The surface this binder covers on the Eubacteriales gamma-glutamylcyclotransferase, an AIG2-like protein, spans a loop near the N-terminus, one face of a helix and several strands. It is largely hydrophobic, with charged residues interspersed.

The target sequence is: MFYKKMKKRTTHLPLLYFAYGSNLHKEQMQIRCPDSVPLCRATVYDYILTFRGNRRGVGVADIIPTNKSQVEGALYRVSLRDLRNLDRYEGYPTLYRRYPIEVETEDGIKEAFVYRMNEEFTFAPPYEKYFHTISEGYDHWGINEEDLLTARQKVTNLILGKKAN

The starting minibinder, 84 residues long, is: MDVDDDDETKSKKEMAKLMKKEAKKYIKKNGGKLSLLSEDYLDELVEFFVTDGDIEFFLALLRMVLKQLAEDDDDDDDDDDDDE

This is the structural model for those sequences.
Amino acid sequence: MFYKKMKKRTTHLPLLYFAYGSNLHKEQMQIRCPDSVPLCRATVYDYILTFRGNRRGVGVADIIPTNKSQVEGALYRVSLRDLRNLDRYEGYPTLYRRYPIEVETEDGIKEAFVYRMNEEFTFAPPYEKYFHTISEGYDHWGINEEDLLTARQKVTNLILGKKAN
Amino acid sequence: MDVDDDDETKSKKEMAKLMKKEAKKYIKKNGGKLSLLSEDYLDELVEFFVTDGDIEFFLALLRMVLKQLAEDDDDDDDDDDDDE
């Protein structure tokens, strides 16, 4: 008789979520997704971090396909309840949609899901409080902020270049 | 006249059956770890995504989960030795 061994059947399955924006902030993520568990840093290849305007024209984080580029972020394990919450916070499906994505971790390649903005939104810089939340998230995971700063600067330069012409 | 049976509800039920069938077929192909996935959880997952409508993502997510389970960890037996 193996009472404990009968618990081998699982009723909960791990969903791996790749965060690269404000959900890197562990306290914010805990509030949004109460069942979530922070796991590890992860890297996606052939994408680049940028900012695109939401429905109010305020820049929010996005990743777009770009050869020879990468995005650093983190993996969380999330529940179906958390997925429902994430969809709500991300404005799924009209602002962001979710996609499978391969990420590299120190334990190898993992399959996760990620939110990416719909292609109709244009580049726009983020407001300072939102950007600061992402910056704090980078610190929580030990991610170098250079790519984050570069992403904001590129969008800012693009907007200033349009004004100069 | 059958007033409780509308086309959208019937189509949703048919889609849920198809998704469950495809999920079970995929699980069977991946080496008999069916006992690791509870029937109740599979039903919950199907119900979520039939309403959502993103069937492609449902299948991708199922693949992700089964790969996690296939990294079978015998540690479940190591933390438990309560046999009488």

All structures here, and all verdicts on whether binding rises, falls or holds, are computed rather than measured.

L36I with L45G yields a binder predicted to grip far less firmly than the starting design. Loop residue 36 gives up a glancing contact with target Arg9, glycine in helix 2 hardly reaches target Leu80 where Leu45 rested, and the pose shifts. Lost packing and a floppier helix are plausible causes, but neither substitution is tested alone.

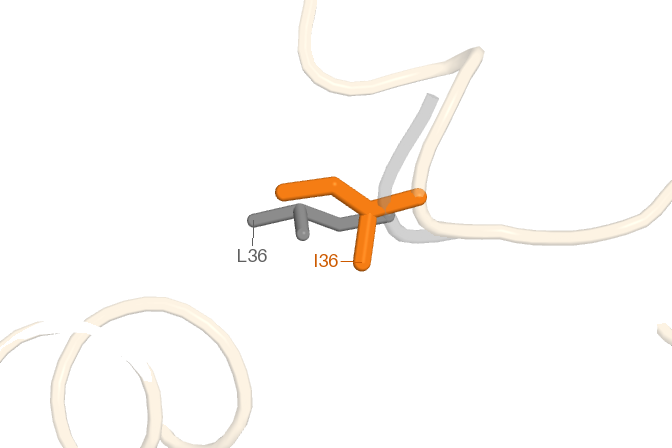
L36I, with the old binder laid onto the new pose; close-ups show old side chains in gray, new ones in orange and any target residues in blue. The close-ups each come from a single predicted structure, whose polar contacts are dashed; some don't hold up in repeat predictions, and the text doesn't count them.

For Y41Q, the computed result is a gain in binding, making this mutant the incumbent. In helix 2, Tyr41 lay against target Leu13 and Leu80; glutamine keeps only Leu13. Binder Leu45 now also reaches that leucine, and binder Leu69 meets target Pro14, so the slimmer side chain may let the binder settle against the target's loop.

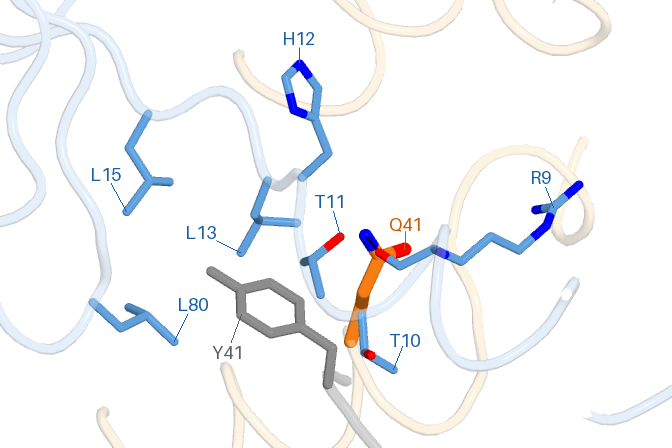
Y41Q, with target His12, Leu13 and Leu80.

Modeling suggests that with L36Y, L37H and F57M the binder loses affinity relative to the incumbent. The two loop positions give up faint contacts with target Arg9 and Leu13, and the pose moves. In helix 3, Met57 keeps the ring's partners, target Arg98, Tyr99 and Phe113, though perhaps fitting them less snugly.

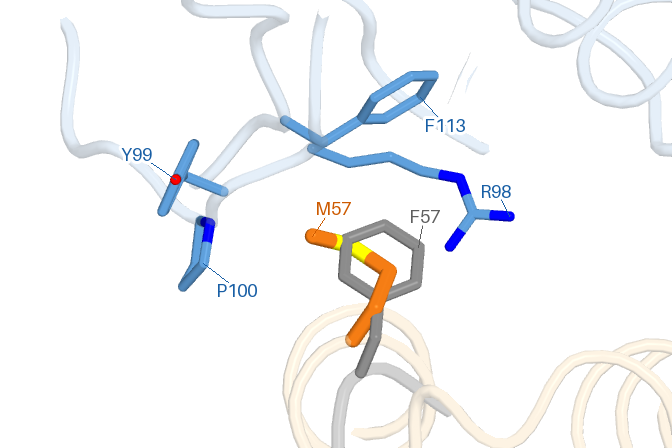
F57M, with target Arg98, Tyr99 and Phe113.

L45Y with D52E gives a weaker predicted grip than the incumbent's. Both helix 2 positions keep their partners: target Leu13 and Leu80 for residue 45, and target Tyr92, Arg98 and the like-charged Asp87 for residue 52. The binder shifts, possibly to accommodate the larger side chains.

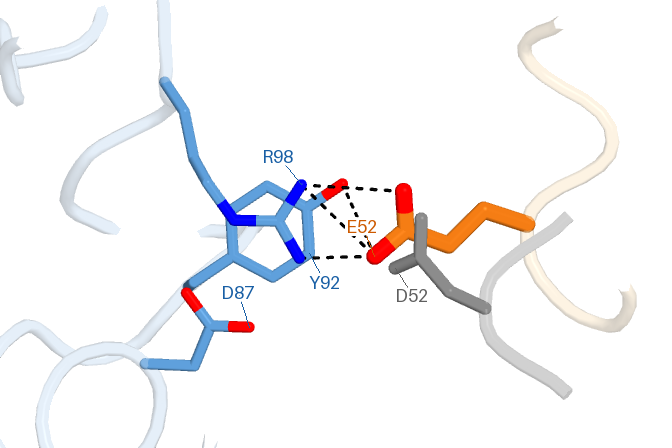
D52E, with target Asp87, Tyr92 and Arg98.

For K67R, computed binding is about level with the incumbent. Arginine in helix 3 forms a salt bridge to target Glu111 that lysine did not hold. Such pairs often barely repay the cost of shedding water, and the substitution is not kept.

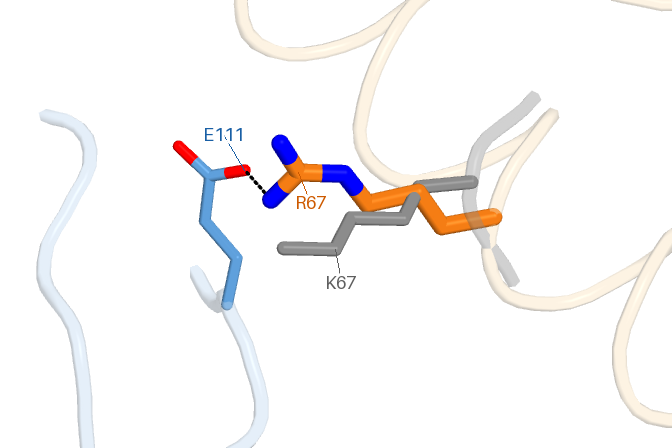
K67R, with target Glu111.

With L59F, A60T and M64I in helix 3, the binder gains modeled affinity, and all three enter the incumbent. Ile64 keeps methionine's contacts with target Glu111 and Ala112 while trading Pro100 for Leu16 and Phe113. Thr60 sits on target Pro100 as alanine did, and residue 59 still has no steady partner. A branched side chain may suit these hydrophobic strands, though the credit cannot be divided.

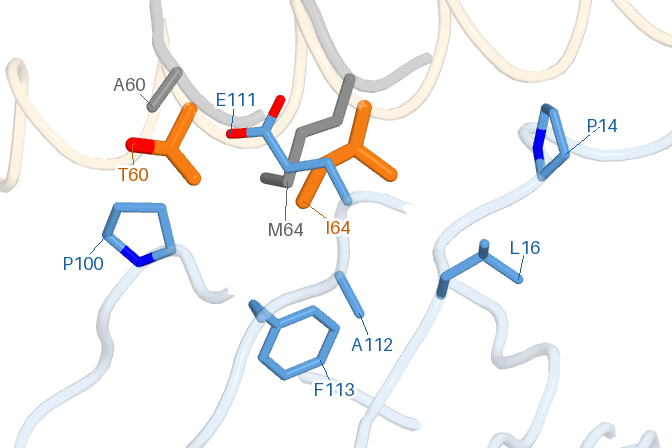
M64I and A60T, with target Leu16, Pro100, Glu111 and Phe113.

S35R with D76A yields a binder expected to hold about as firmly as the incumbent, which stays. Neither loop position had a steady partner, and Ala76 now only grazes target Lys7.

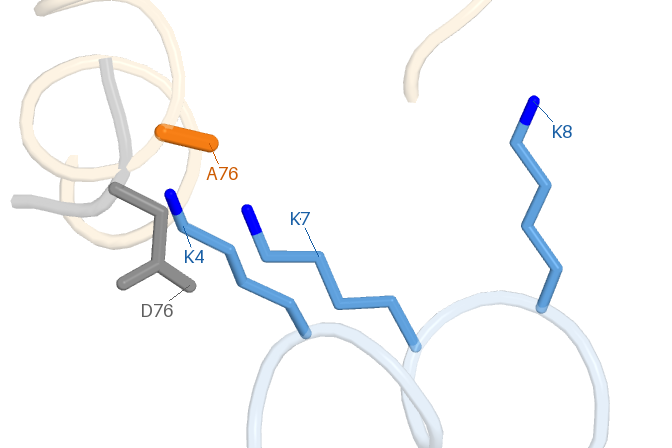
D76A, with target Lys4, Lys7 and Lys8.

For E56S with L69N, the prediction is a gain over the incumbent, and both are carried forward. Residue 56 stays off the target, and Asn69 merely brushes target Pro14, where leucine packed, so the local contacts do not explain it. The benefit may lie in helix 2, where Asp40 meets target Thr11, Gln41 hydrogen-bonds to the backbone of target His12, and Thr51 to target Arg84.

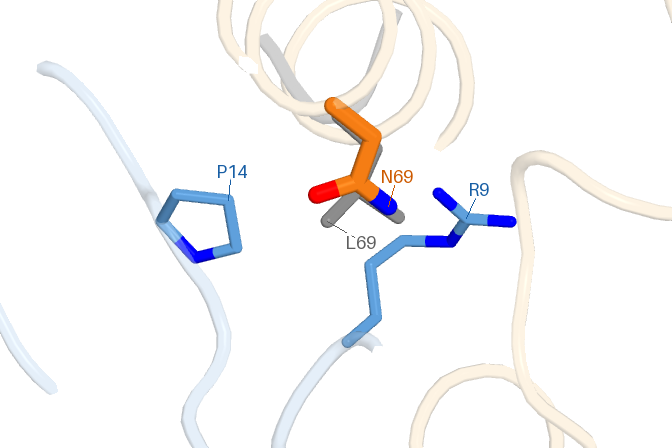
L69N, with target Arg9 and Pro14.

Modeling suggests that V65A, Q68E and D78I leave affinity about unchanged, and none is kept. In helix 3, Ala65 still lies on target Leu13 and Pro14, and Glu68 on target Pro14 and Leu16. Residue 78, in the binder's tail, remains unengaged.

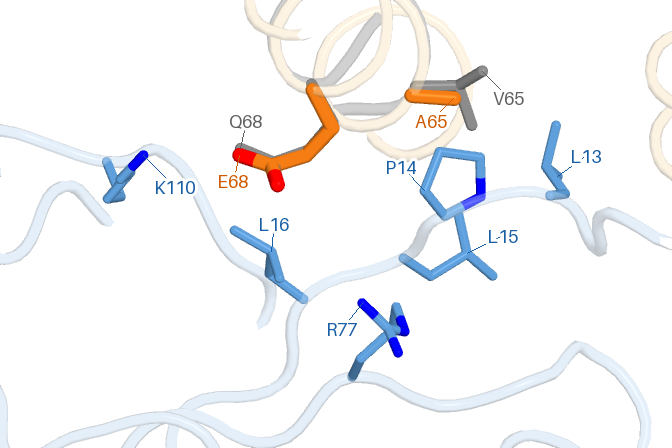
Q68E and V65A, with target Leu13, Pro14, Leu16 and Lys110.

D2T, T9S and K21E produce a far weaker predicted grip than the incumbent's. These positions, in the binder's N-terminal loop and helix 1, have no steady target contact before or after. Helix 2 loses its hold on target Thr11 and its hydrogen bond to Arg84, but the contacts do not reveal why.

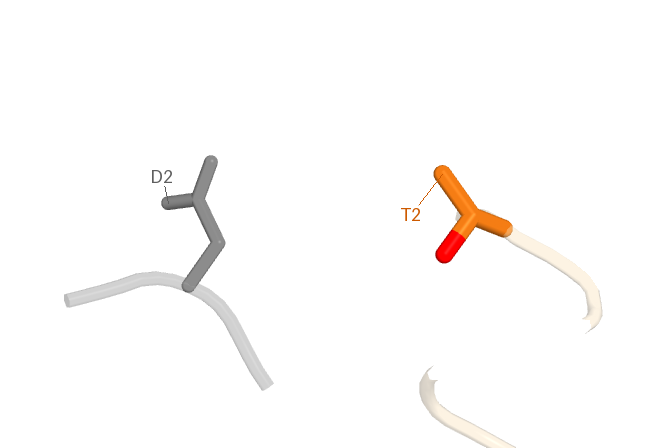
D2T, with the old binder laid onto the new pose.

For L36T with Q68E, computed binding falls below the incumbent's. Glu68 retains glutamine's packing and adds a salt bridge to target Lys110, while binder Glu71 stops packing against that lysine. Residue 36 has no lasting target contact as either leucine or threonine, so any effect there is presumably indirect.

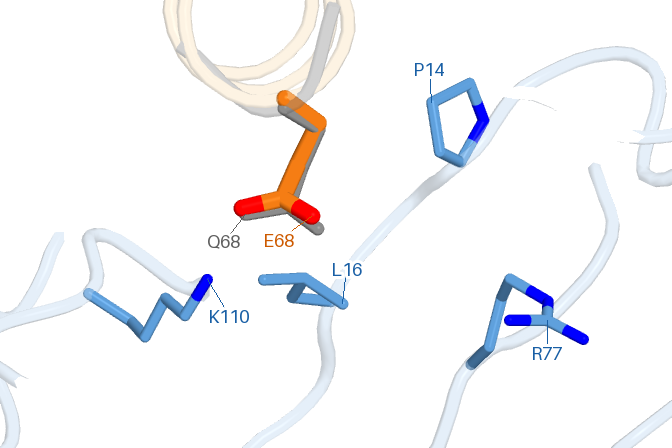
Q68E, with target Pro14, Leu16, Arg77 and Lys110.

With K13E, the binder roughly retains its modeled affinity, and the incumbent stands. The charge reversal falls on helix 1, where neither side chain engages the target.

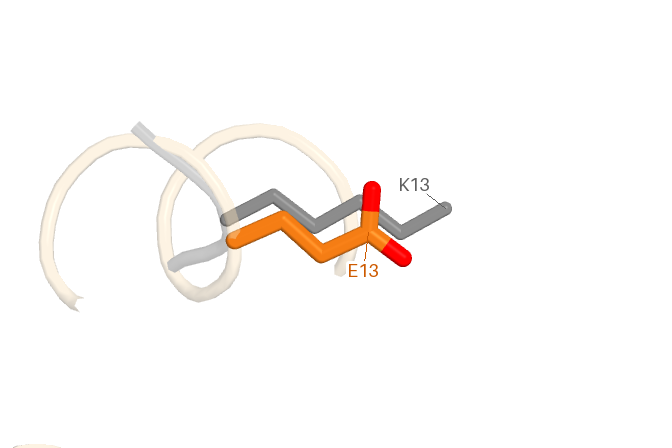
K13E, with the old binder laid onto the new pose.

F57M, Q68R and D72S yield a binder predicted to hold less firmly than the incumbent. Met57 exchanges target Leu83 for Tyr99, Arg68 brings a positive charge near target Arg77, and residue 72 remains free. Repulsion and loss of the aromatic ring could each contribute; both mutants carrying Met57 fare worse.

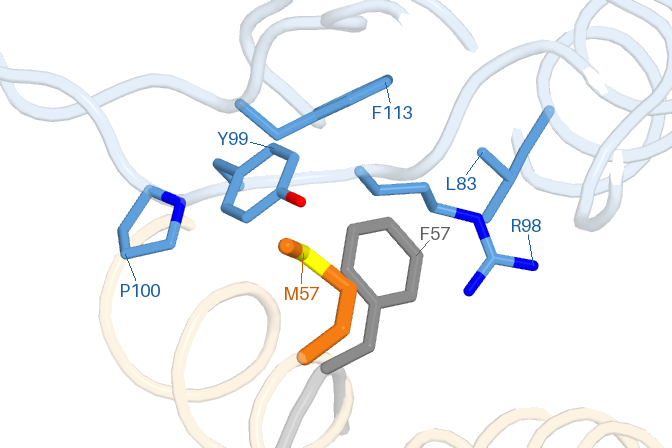
F57M, with target Leu83, Arg98, Tyr99 and Phe113.

For E47A with Q68E, the predicted result is parity with the incumbent. Residue 47 in helix 2 has no steady contact to lose. Glu68 again pairs with target Lys110 as binder Glu71 loses its packing there, which may be an even trade.

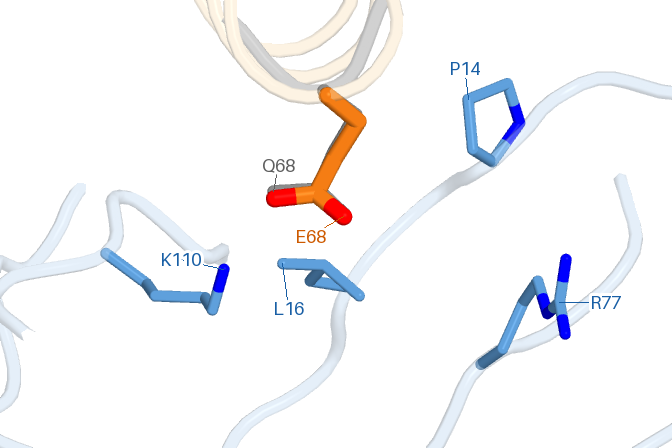
Q68E beside target Pro14, Leu16 and Lys110.

Modeling suggests a large loss of affinity with L37Y, D54N and T60E, although the binder cannot be placed reliably enough to read its contacts. In the incumbent, Leu37 has no steady partner, loop residue Asp54 pairs with target Arg98, and Thr60 rests on target Pro100. Removing that charge pair and putting a carboxylate against proline could both be costly.

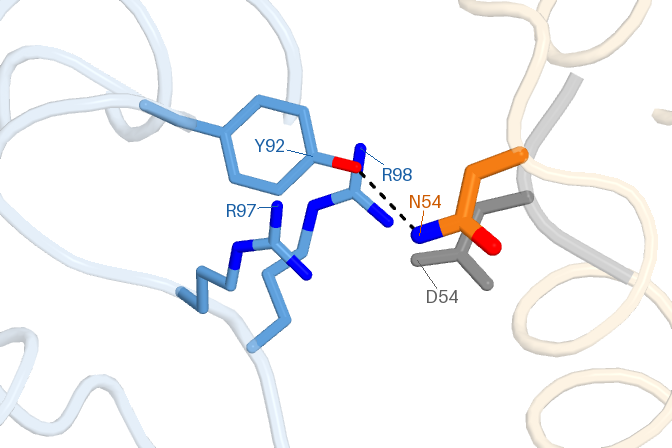
D54N, with target Tyr92, Arg97 and Arg98.

Q68E with D81S gives a predicted grip about as firm as the incumbent's. The salt bridge from Glu68 to target Lys110 returns without evident benefit, and tail residue 81 stays clear of the interface.

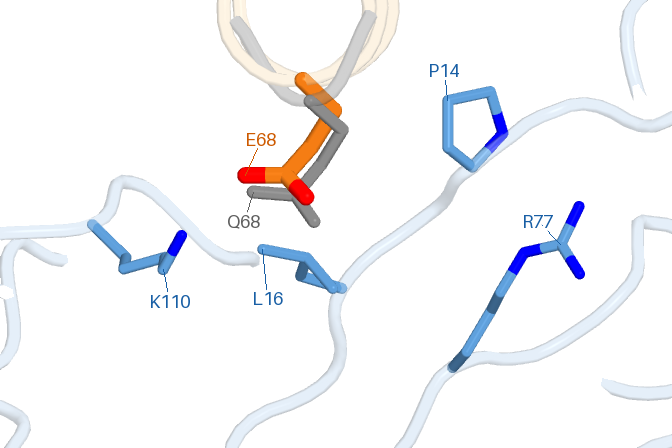
Q68E among target Pro14, Leu16, Arg77 and Lys110.

For Q68E with D80L, computed binding again roughly matches the incumbent. Glu68 makes the same bridge, and the tail loses a fleeting contact between Asp80 and target Lys5, which apparently matters little.

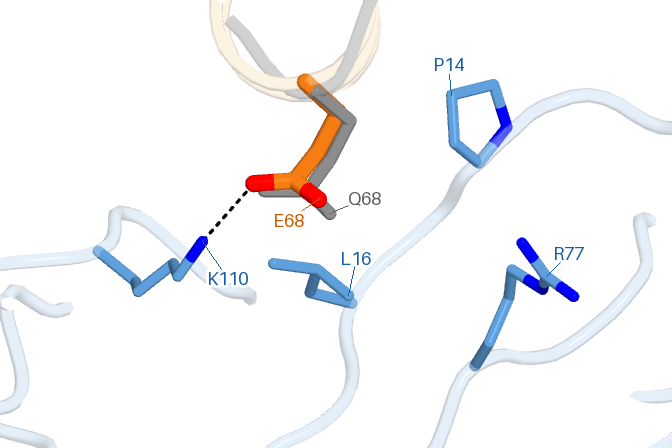
Q68E, with neighboring target Pro14, Leu16 and Lys110.

With S35R and L36T, modeled affinity drops far below the incumbent's. Neither loop position holds the target before or after, yet binder Glu44, Thr51 and Ile64 lose contacts with target Leu13, Arg84 and Leu15, respectively. S35R was tolerated in an earlier background, whereas every mutant replacing Leu36 loses ground, so this leucine may support the binder's own fold. It is never changed alone, however.

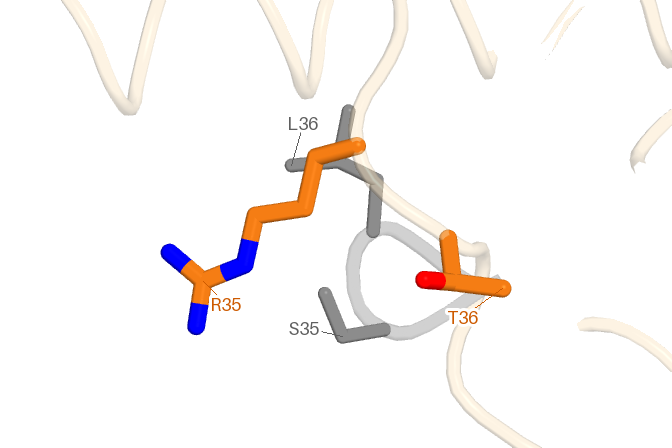
S35R and L36T, with the old binder laid onto the new pose.

The best design is therefore the incumbent carrying Y41Q, E56S, L59F, A60T, M64I and L69N. It is predicted to bind far better than the start, and its interface is modeled with confidence.

Its sequence is: MDVDDDDETKSKKEMAKLMKKEAKKYIKKNGGKLSLLSEDQLDELVEFFVTDGDISFFFTLLRIVLKQNAEDDDDDDDDDDDDE

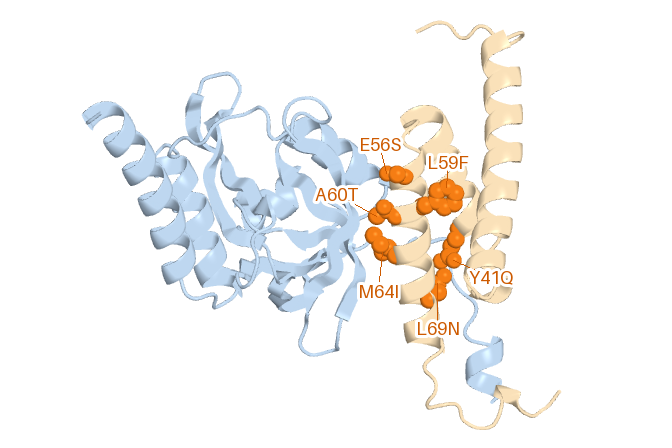
The final complex, with the target in pale blue, the binder in pale orange and side chains that differ from the start as orange spheres.

The predictions favor a hydrophobic face built from binder helices 2 and 3. Phe48, never varied, covers target Leu80, Leu83 and Arg84, and an aromatic ring at 57 appears to suit target Leu83, Arg98 and Phe113. Compact Thr60 sits on target Pro100, while aliphatic Leu45, Leu61, Ile64 and Val65 together cover target Leu13 through Leu16 and Phe113. Polar binder residues complete the interface: glutamine is preferred over tyrosine at 41, Thr51 bonds to target Arg84, acids at 52 and 54 meet target Arg98, bases at 63 and 67 meet target Glu111, and Glu71 pairs with target Lys110.

Extra salt bridges from binder positions 67 and 68, like changes to the acidic tail, bring no predicted gain. On the less certain evidence of combined substitutions, the predictions disfavor glycine or tyrosine at 45, methionine at 57, arginine at 68, and removing the charge at 54 while adding one at 60. They also favor keeping binder Leu36, even though it has no steady contact with the target.